The target is NuoE, a subunit of bacterial NADH-quinone oxidoreductase.

Target sequence: MNLTEEEKRVAIEETGDILKRYPGHRGNLIPILQQVQERLGYVPLEAMGEVARHLGIPPMDVYSVVTFYNQFRLIPPGKHQVKVCMGTACHMKGGQIILDCWKRRLRIDVGGVTEDREFSLERVACVGCCTMAPVTVLDEEVYGRMTPTRVDGLLFSHGVKIQKGREQGKEGEIK

Starting minibinder: GKSIEIIVRDESDDAHEMKRKAERFKEFLELFTDLSIEERARQAREFLRKHAPGYNIEVRIVQ

Folding the sequences together gives this model.
């Protein structure tokens, strides 16, 4: 993860403010990490360092919780969050094909964020729209009956909306 | 200076994912300037022993 120096400084300062409210007891590890994620949107390494120092526990203990506990994010979320449903109905109707298409188009793996931080990609369980399978949720909008063509369409729509003034032509097409 | 290298001999996607997690742990340990390179290597080995016991992943200290 390539945080700017400003982002590192903010992470340390915001974490410090949170830590002032918690005694240095191991029992506060999860509540503190939850507050860090609520405040920053994710748990950066710099925040984890401050937490380990405050609680007086091994760095490995903090890192293991953040890395293996499902609720925590180690990287910042993208401006637009792509969530691909991999519930049973979507999986049976080609959800993996749609997930692979998102990976290819965004050039990131599940759990990643694009270099410009415009998009992040997640896998989610059933979202309750199984009759529309396969489903992608983009931000909070549900898109059913997904195909690779519709993946391209969604990316184009958000590129056009975000990149006002960009020529519609093939300028900057990347191999 | 000396650094830590994490070497994966398994070709599975799971082993490579564990390598990525261990590499990030290594970066995390660099924030603790009072830890010697030997202690960082020991902690990286312990992380892998605890979370990836079935994978052929090795930690070395290199120049």
């Amino acid at each position: 993860m390539n945080l700017t120096e400003e982002e590192k400084r903010v992470a340390i300062e915001e974490t410090g403010d949170i830590l002032k409210r918690y005694p240095g007891h191991r029992g506060n590890l999860i509540p503190i990490l939850q507050q860090v994620q609520e405040r920053l949107g994710y748990v950066p390494l710099e925040a984890m360092g401050e937490v380990a120092r405050h609680l007086g526990i091994p760095p490995m203990d903090v890192y293991s919780v953040v890395t293996f506990y499902n609720q925590f994010r180690l990287i910042p979320p993208g401006k637009h969050q792509v969530k691909v449903c991999m519930g049973t109905a979507c999986h049976m109707k080609g959800g993996q094909i749609i997930l692979d298409c998102w990976k290819r188009r965004l050039r990131i793996d599940v759990g990643g964020v694009t270099e410009d931080r415009e998009f992040s990609l997640e896998r989610v369980a059933c979202v309750g729209c199984c009759t529309m399978a396969p489903v992608t949720v983009l931000d909070e909008e549900v898109y059913g009956r997904m195909t690779p063509t519709r993946v391209d369409g969604l990316l184009f729509s958000h590129g056009v909306k975000i990149q006002k003034g960009r020529e519609q032509g093939k300028e900057g097409e990347i191999k | 200076g000396k650094s830590i290298e994490i070497i994966v001999r398994d070709e599975s996607d799971d082993a490579h994912e564990m390598k990525r997690k261990a590499e990030r742990f290594k970066e995390f340990l660099e924030l603790f300037t009072d830890l010697s390179i030997e202690e960082r290597a020991r902690q990286a080995r312990e992380f892998l022993r605890k979370h990836a016991p079935g994978y052929n992943i090795e930690v070395r200290i290199v120049q």

Binding was never measured, and every structure and outcome described here is a computed prediction.

## Positions 31 and 46

Q: What happens when the binder takes L31→V and E46→L?

A: Together they are predicted to destabilize the complex greatly. In the starting design, L31 on the first helix rests against target L45 and E46 and makes a backbone hydrogen bond to R53, while the binder's own E46, on the second helix, lies against target M60. The variant has no reliable pose. Shorter, branched valine may fit poorly, but either change could be responsible.

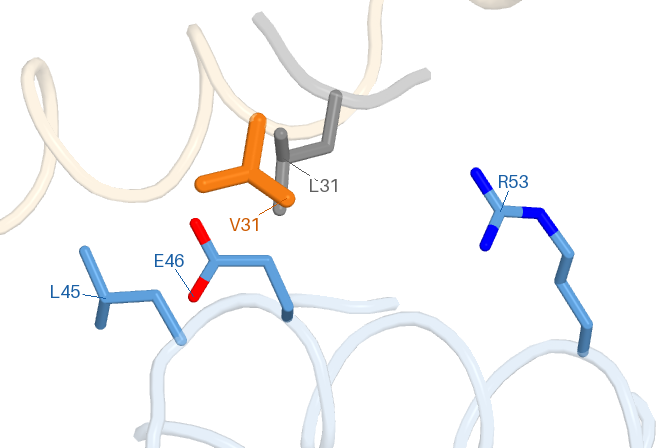
L31→V beside target L45, E46 and R53, with the old side chain gray, the new one orange and target residues blue. These views use one predicted model apiece and draw its polar contacts as dashes; the text goes by what most predictions agree on, which may be fewer bonds.

## Position 50

Q: How does K50→R, on the binder's second helix, fare?

A: Predicted binding is improved, making this the best design so far. Lysine only grazes target M60, whereas arginine packs against it and forms a salt bridge with D61. Its longer reach and broad charged tip probably suit this pairing of methionine and an acid.

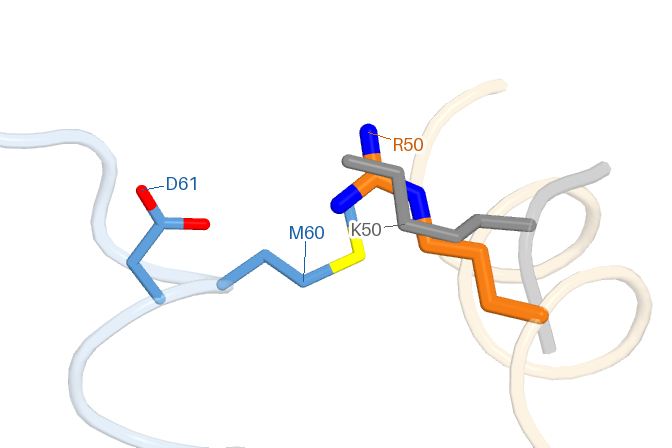
K50→R with target M60 and D61.

## Positions 14 and 20

Q: What do D14→E and R20→K do to the binder's first helix?

A: The modelled interface deteriorates sharply, and both are dropped. Neither acid at 14 makes steady contact with the target. R20 hydrogen-bonds to the backbone of target V110, but lysine merely brushes D109 and V110, and binder K21 also loses target T67. The missing hydrogen bond is a plausible cause, though the changes are not tested separately.

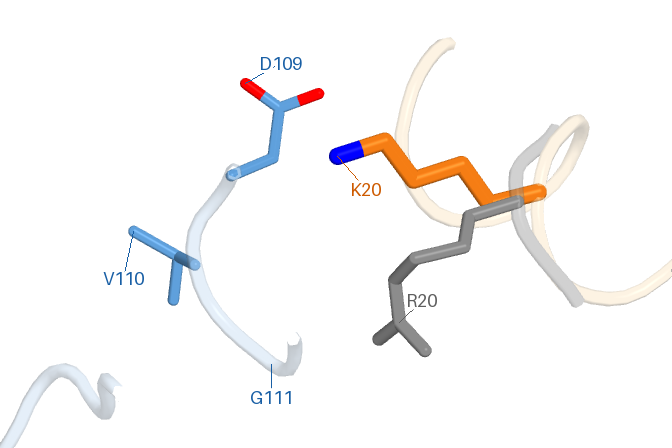
R20→K near target D109, V110 and G111.

## Position 27

Q: What follows from removing a charge with E27→Q in the binder?

A: The change is predicted to be strongly deleterious. Glutamate lies against target L45, which glutamine hardly reaches. Further along the helix, M18 loses target F68, and K21 loses T67 and F68. The side chains are similar in size, so the charge may help position the helix, although the contacts do not show how.

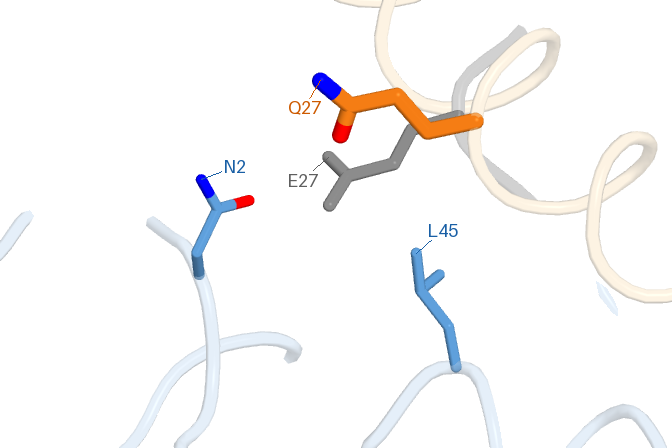
E27→Q with target N2 and L45.

## Positions 13 and 21

Q: How does the binder respond to D13→E with K21→L?

A: The modelled interface improves, and both changes join R50 in the best design so far. D13 just skims target Q96, while the longer glutamate forms a salt bridge with K103. Leucine at 21 keeps lysine's packing on target T67 and F68 and its backbone hydrogen bond to Y63. An uncharged side chain may suit that largely nonpolar patch, but the credit cannot be divided.

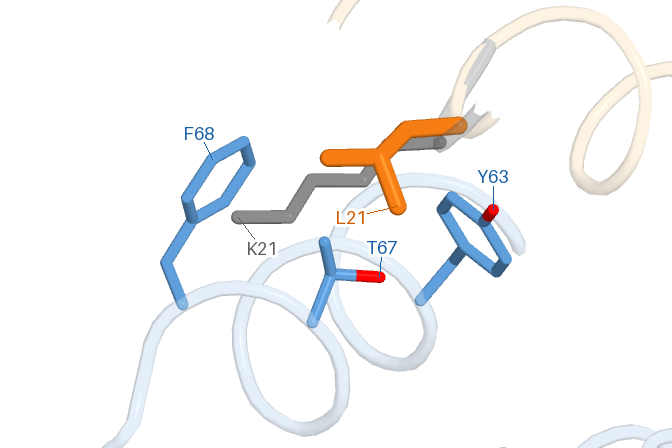
K21→L against target Y63, T67 and F68.

## Positions 24 and 51

Q: What is the effect of binder changes R24→A and H51→E?

A: Predicted binding is greatly reduced. R24 stretches across target L45, Y63, L74 and I75, whereas alanine scarcely meets Y63. H51 hydrogen-bonds to target S64 and rests on F68, while glutamate retains only a faint contact with S64. Binder M18 and L21 also come away from F68, and L21 from T67. Uncovering nonpolar surface on both helices at once probably accounts for the loss.

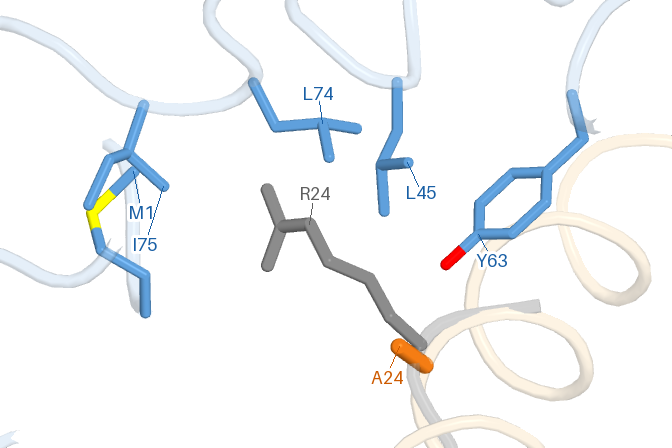
R24→A with target M1, L45, Y63, L74 and I75.

## Positions 28 and 32

Q: What if the binder carries F28→R and F32→S?

A: This pair is predicted to destabilize the complex severely. F28 sits among target L45, M48, G49, P59 and Y63, and F32, in the following loop, covers P59. No dependable pose emerges for the variant. Putting a charge into a hydrophobic pocket is likely costly, as is trading the nearby ring for a small polar group.

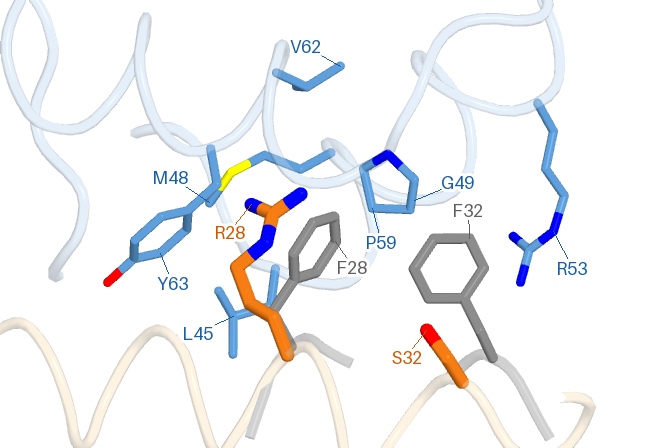
F28→R and F32→S, with the variant laid onto the earlier pose beside target L45, M48, G49, R53, P59, V62 and Y63.

## Positions 13 and 31

Q: Where do E13→D and L31→Y leave the binder?

A: Predicted binding is reduced, so neither is kept. Aspartate gives up the salt bridge to target K103. Tyrosine keeps target E46 and the backbone bond to R53, and adds packing on G49 and R53 and a hydrogen bond to target E50, but it leaves L45. The new contacts apparently fail to offset the loss of the salt bridge, the L45 contact, or both.

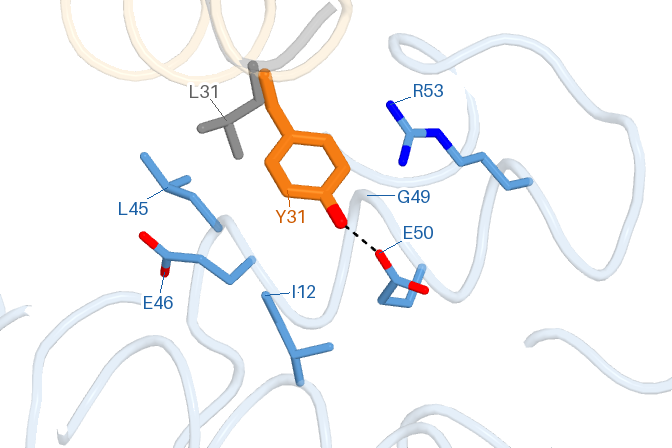
L31→Y among target I12, L45, E46, G49, E50 and R53.

## Positions 25 and 47

Q: How do F25→V and F47→L, one on each binder helix, turn out?

A: They are predicted to be highly deleterious. Both rings pack against target M60 and Y63. F25 also makes a backbone hydrogen bond to Y63, and F47 reaches F68. With the smaller side chains, the binder cannot be placed with confidence, suggesting that hydrophobic character alone is not enough in at least one of these positions.

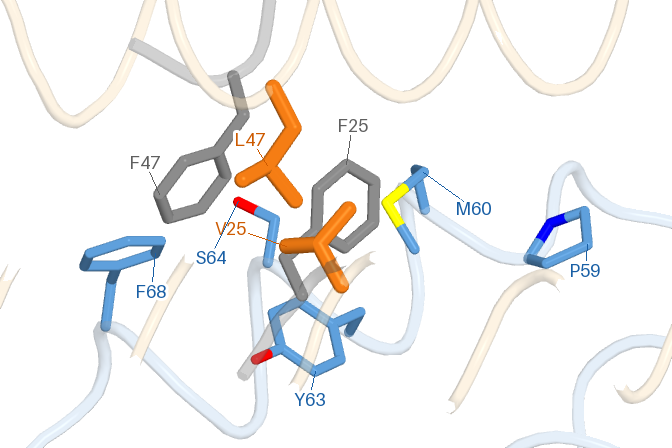
F25→V and F47→L with target P59, M60, Y63, S64 and F68.

## Position 25

Q: What does F25→E do by itself in the binder?

A: The modelled interface deteriorates drastically. The ring that lies against target M60 and Y63 gives way to an acid, and again no trustworthy pose results. This single change shows that position 25 matters, probably because it needs a large nonpolar surface, which neither glutamate nor valine provides.

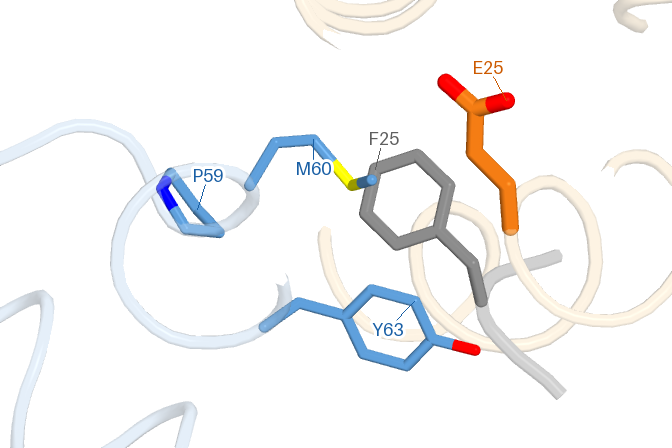
F25→E near target P59, M60 and Y63.

## Positions 28 and 51

Q: What comes of pairing F28→L with H51→F in the binder?

A: The pair is predicted to stabilize the complex, and both enter the best design so far. Leucine loses target G49 but still contacts L45, M48, P59 and Y63. F51 trades histidine's hydrogen bond to target S64 for packing on M60 and S64, and keeps F68.

Elsewhere, binder D14 gains a salt bridge to target R123, F25 reaches P59 and F32 reaches G49, while R24 leaves L45. A smaller hydrophobic residue at 28 may let its neighbors settle more closely.

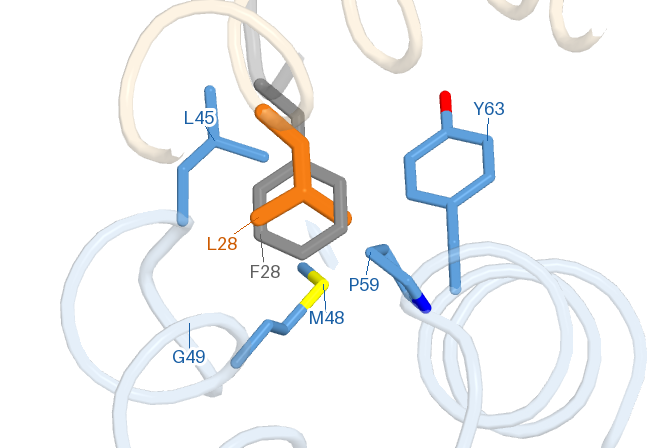
F28→L with target L45, M48, G49, P59 and Y63.

## Positions 13 and 29

Q: How does the design fare with binder changes E13→K and L29→I?

A: Predicted binding is much reduced. E13 by now only grazes target K103 and R123, and lysine makes no lasting contact. Isoleucine rests on target P59 just as leucine does. Binder D14 loses its salt bridge to R123, L21 loses F68 and R24 loses L74. A positive charge may be repelled by the target's basic residues, though isoleucine could also contribute.

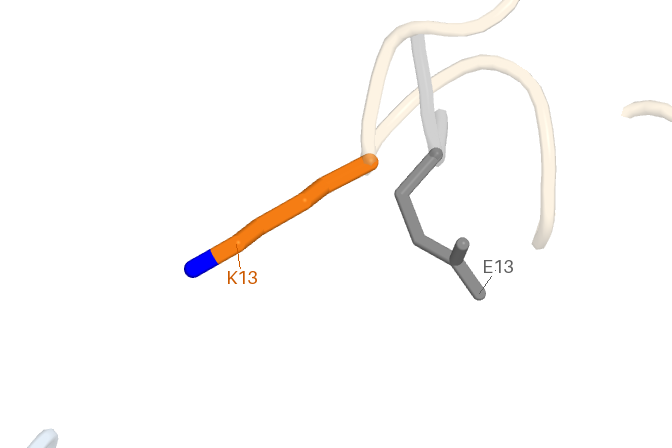
E13→K, with the old binder laid onto the new pose and no target residue close enough to draw.

## Positions 18 and 24

Q: What happens with M18→F and R24→V on the binder's first helix?

A: The combination is predicted to be neutral and is not carried forward. M18 only brushes target F68, and phenylalanine finds no steady partner. Valine keeps arginine's contact with target Y63 and swaps L74 for L45, which binder E27 no longer touches. Position 24 may need nonpolar bulk more than charge, which would fit the earlier loss in the alanine design.

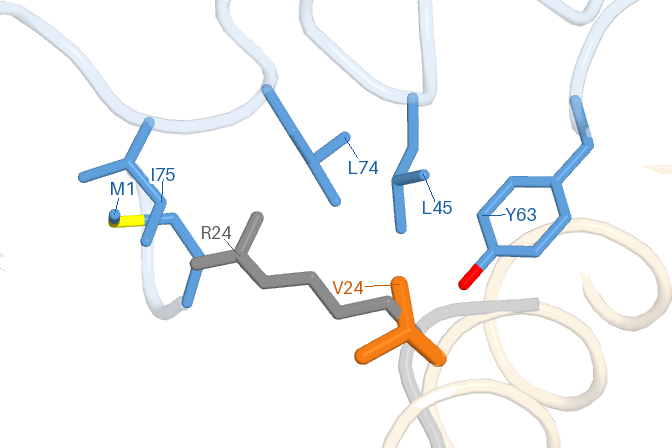
R24→V with target M1, L45, Y63, L74 and I75.

## Positions 21 and 27

Q: What results from adding rings to the binder through L21→F and E27→F?

A: The modelled interface deteriorates badly. L21 fits against target T67 and F68, and E27 against L45, but the variant yields no credible pose. The rings may crowd these sites, and losing E27's charge, already costly with glutamine, could be enough by itself.

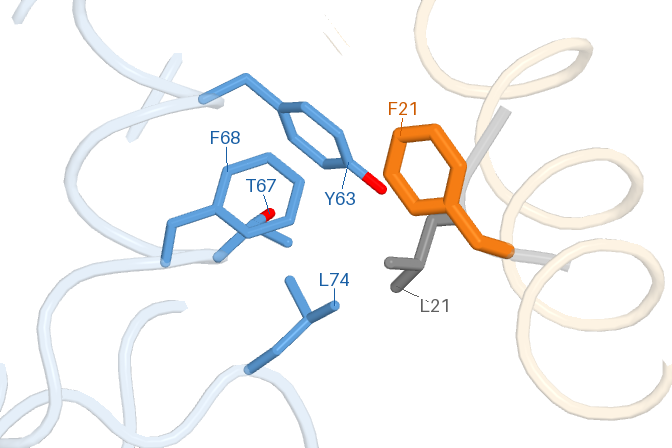
L21→F, with the variant laid onto the earlier pose beside target Y63, T67, F68 and L74.

## Positions 27 and 43

Q: How do binder changes E27→I and Q43→M perform?

A: They are predicted to destabilize the complex substantially. Isoleucine still meets target L45, and methionine, on the second helix, packs against P59, which glutamine hardly touches. These contacts do not explain the result, but every design that replaces E27 has fared much worse.

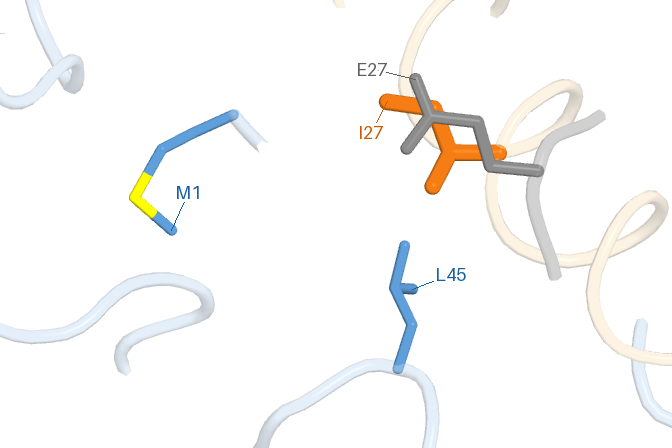
E27→I next to target M1 and L45.

## Positions 13 and 51

Q: What is the outcome of E13→P with F51→H in the binder?

A: Predicted binding is essentially unchanged, so E13 and F51 stay. Proline drops the faint contacts with target K103 and R123. Histidine gives up M60 but keeps F68 and restores the hydrogen bond to S64, while binder R24 shifts from target L74 to L45. Either ring seems workable at 51, hinting that L28 drives the earlier gain, though the proline clouds the comparison.

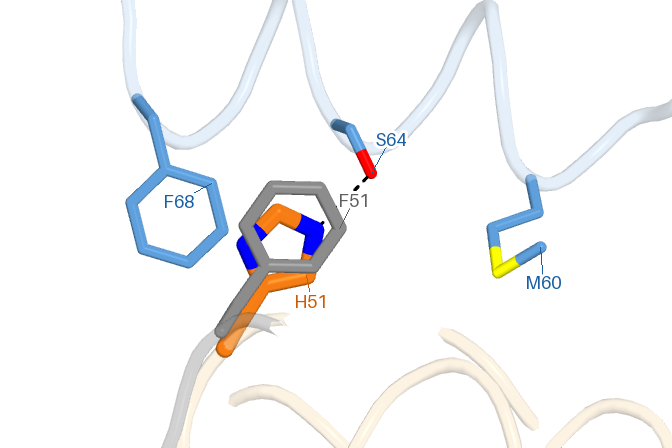
F51→H with target M60, S64 and F68.

## Position 34

Q: What does D34→E do in the binder's loop?

A: This change is predicted to be neutral and is not kept. Aspartate has no steady target contact, while the longer glutamate forms a salt bridge with target R53. Such a pairing at the edge of an interface may gain little, since water competes for both charges.

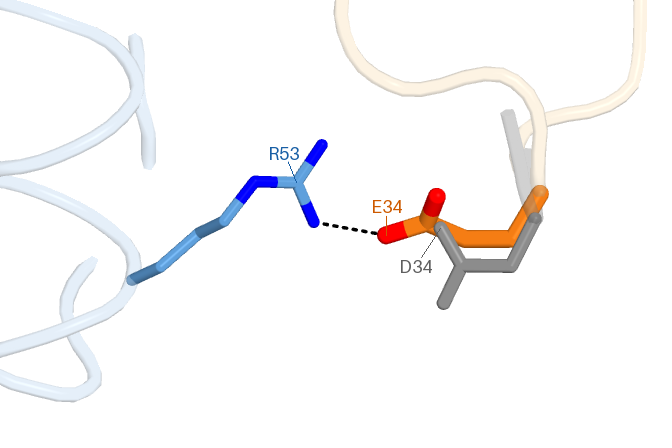
D34→E with target R53.

## Position 47

Q: How does F47→M affect the binder?

A: It is predicted to be strongly deleterious. Phenylalanine spans target Y63 and F68, whereas methionine reaches only Y63, and binder F51 also loses target M60. A flexible chain probably cannot replace the flat ring between these aromatic residues, consistent with the poor result for the leucine design.

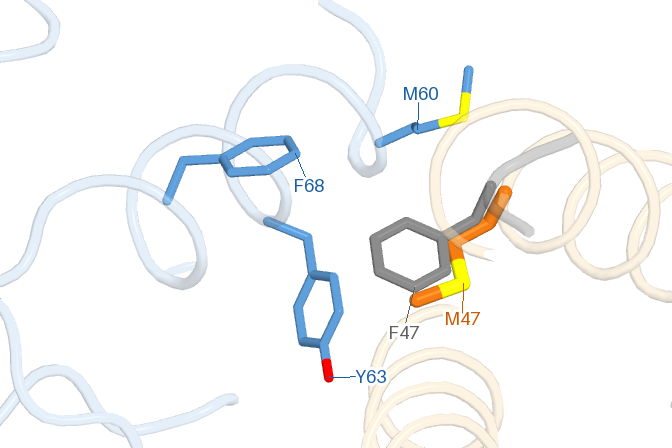
F47→M with target M60, Y63 and F68.

## The best design

The best design overall carries D13→E, K21→L, F28→L, K50→R and H51→F. Its predicted binding is greatly improved over the start, and its interface is modelled with confidence.

Final sequence: GKSIEIIVRDESEDAHEMKRLAERFKELLELFTDLSIEERARQAREFLRRFAPGYNIEVRIVQ

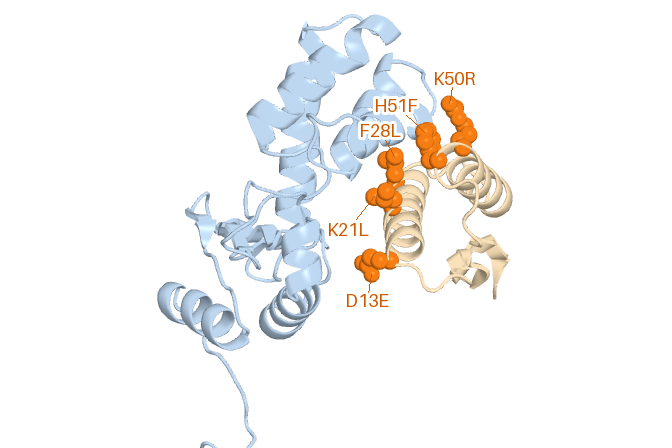
The final complex, with the target pale blue, the binder pale orange and the side chains that differ from the start as orange spheres.

## What this target wants

The predictions favor hydrophobic coverage of target L45, M48, P59, M60, Y63, T67 and F68. Single changes support phenylalanine at binder positions 25 and 47, glutamate at 27, and arginine over lysine at 50. Paired changes point, less firmly, to leucine at 21, 28 and 31, phenylalanine at 32, some nonpolar bulk at 24 and a ring at 51. Around the edge, they favor keeping R20 and having acids near target K103 and R123, where binder D14 forms a salt bridge.

The predictions argue against replacing E27, shrinking the rings at 25 and 47, placing a charge at 25 or 28, or putting lysine at 13. Extra contacts at the rim, as at 31, 34 and 43, bring no predicted gain in these designs, so preserving the fit of the hydrophobic center comes first.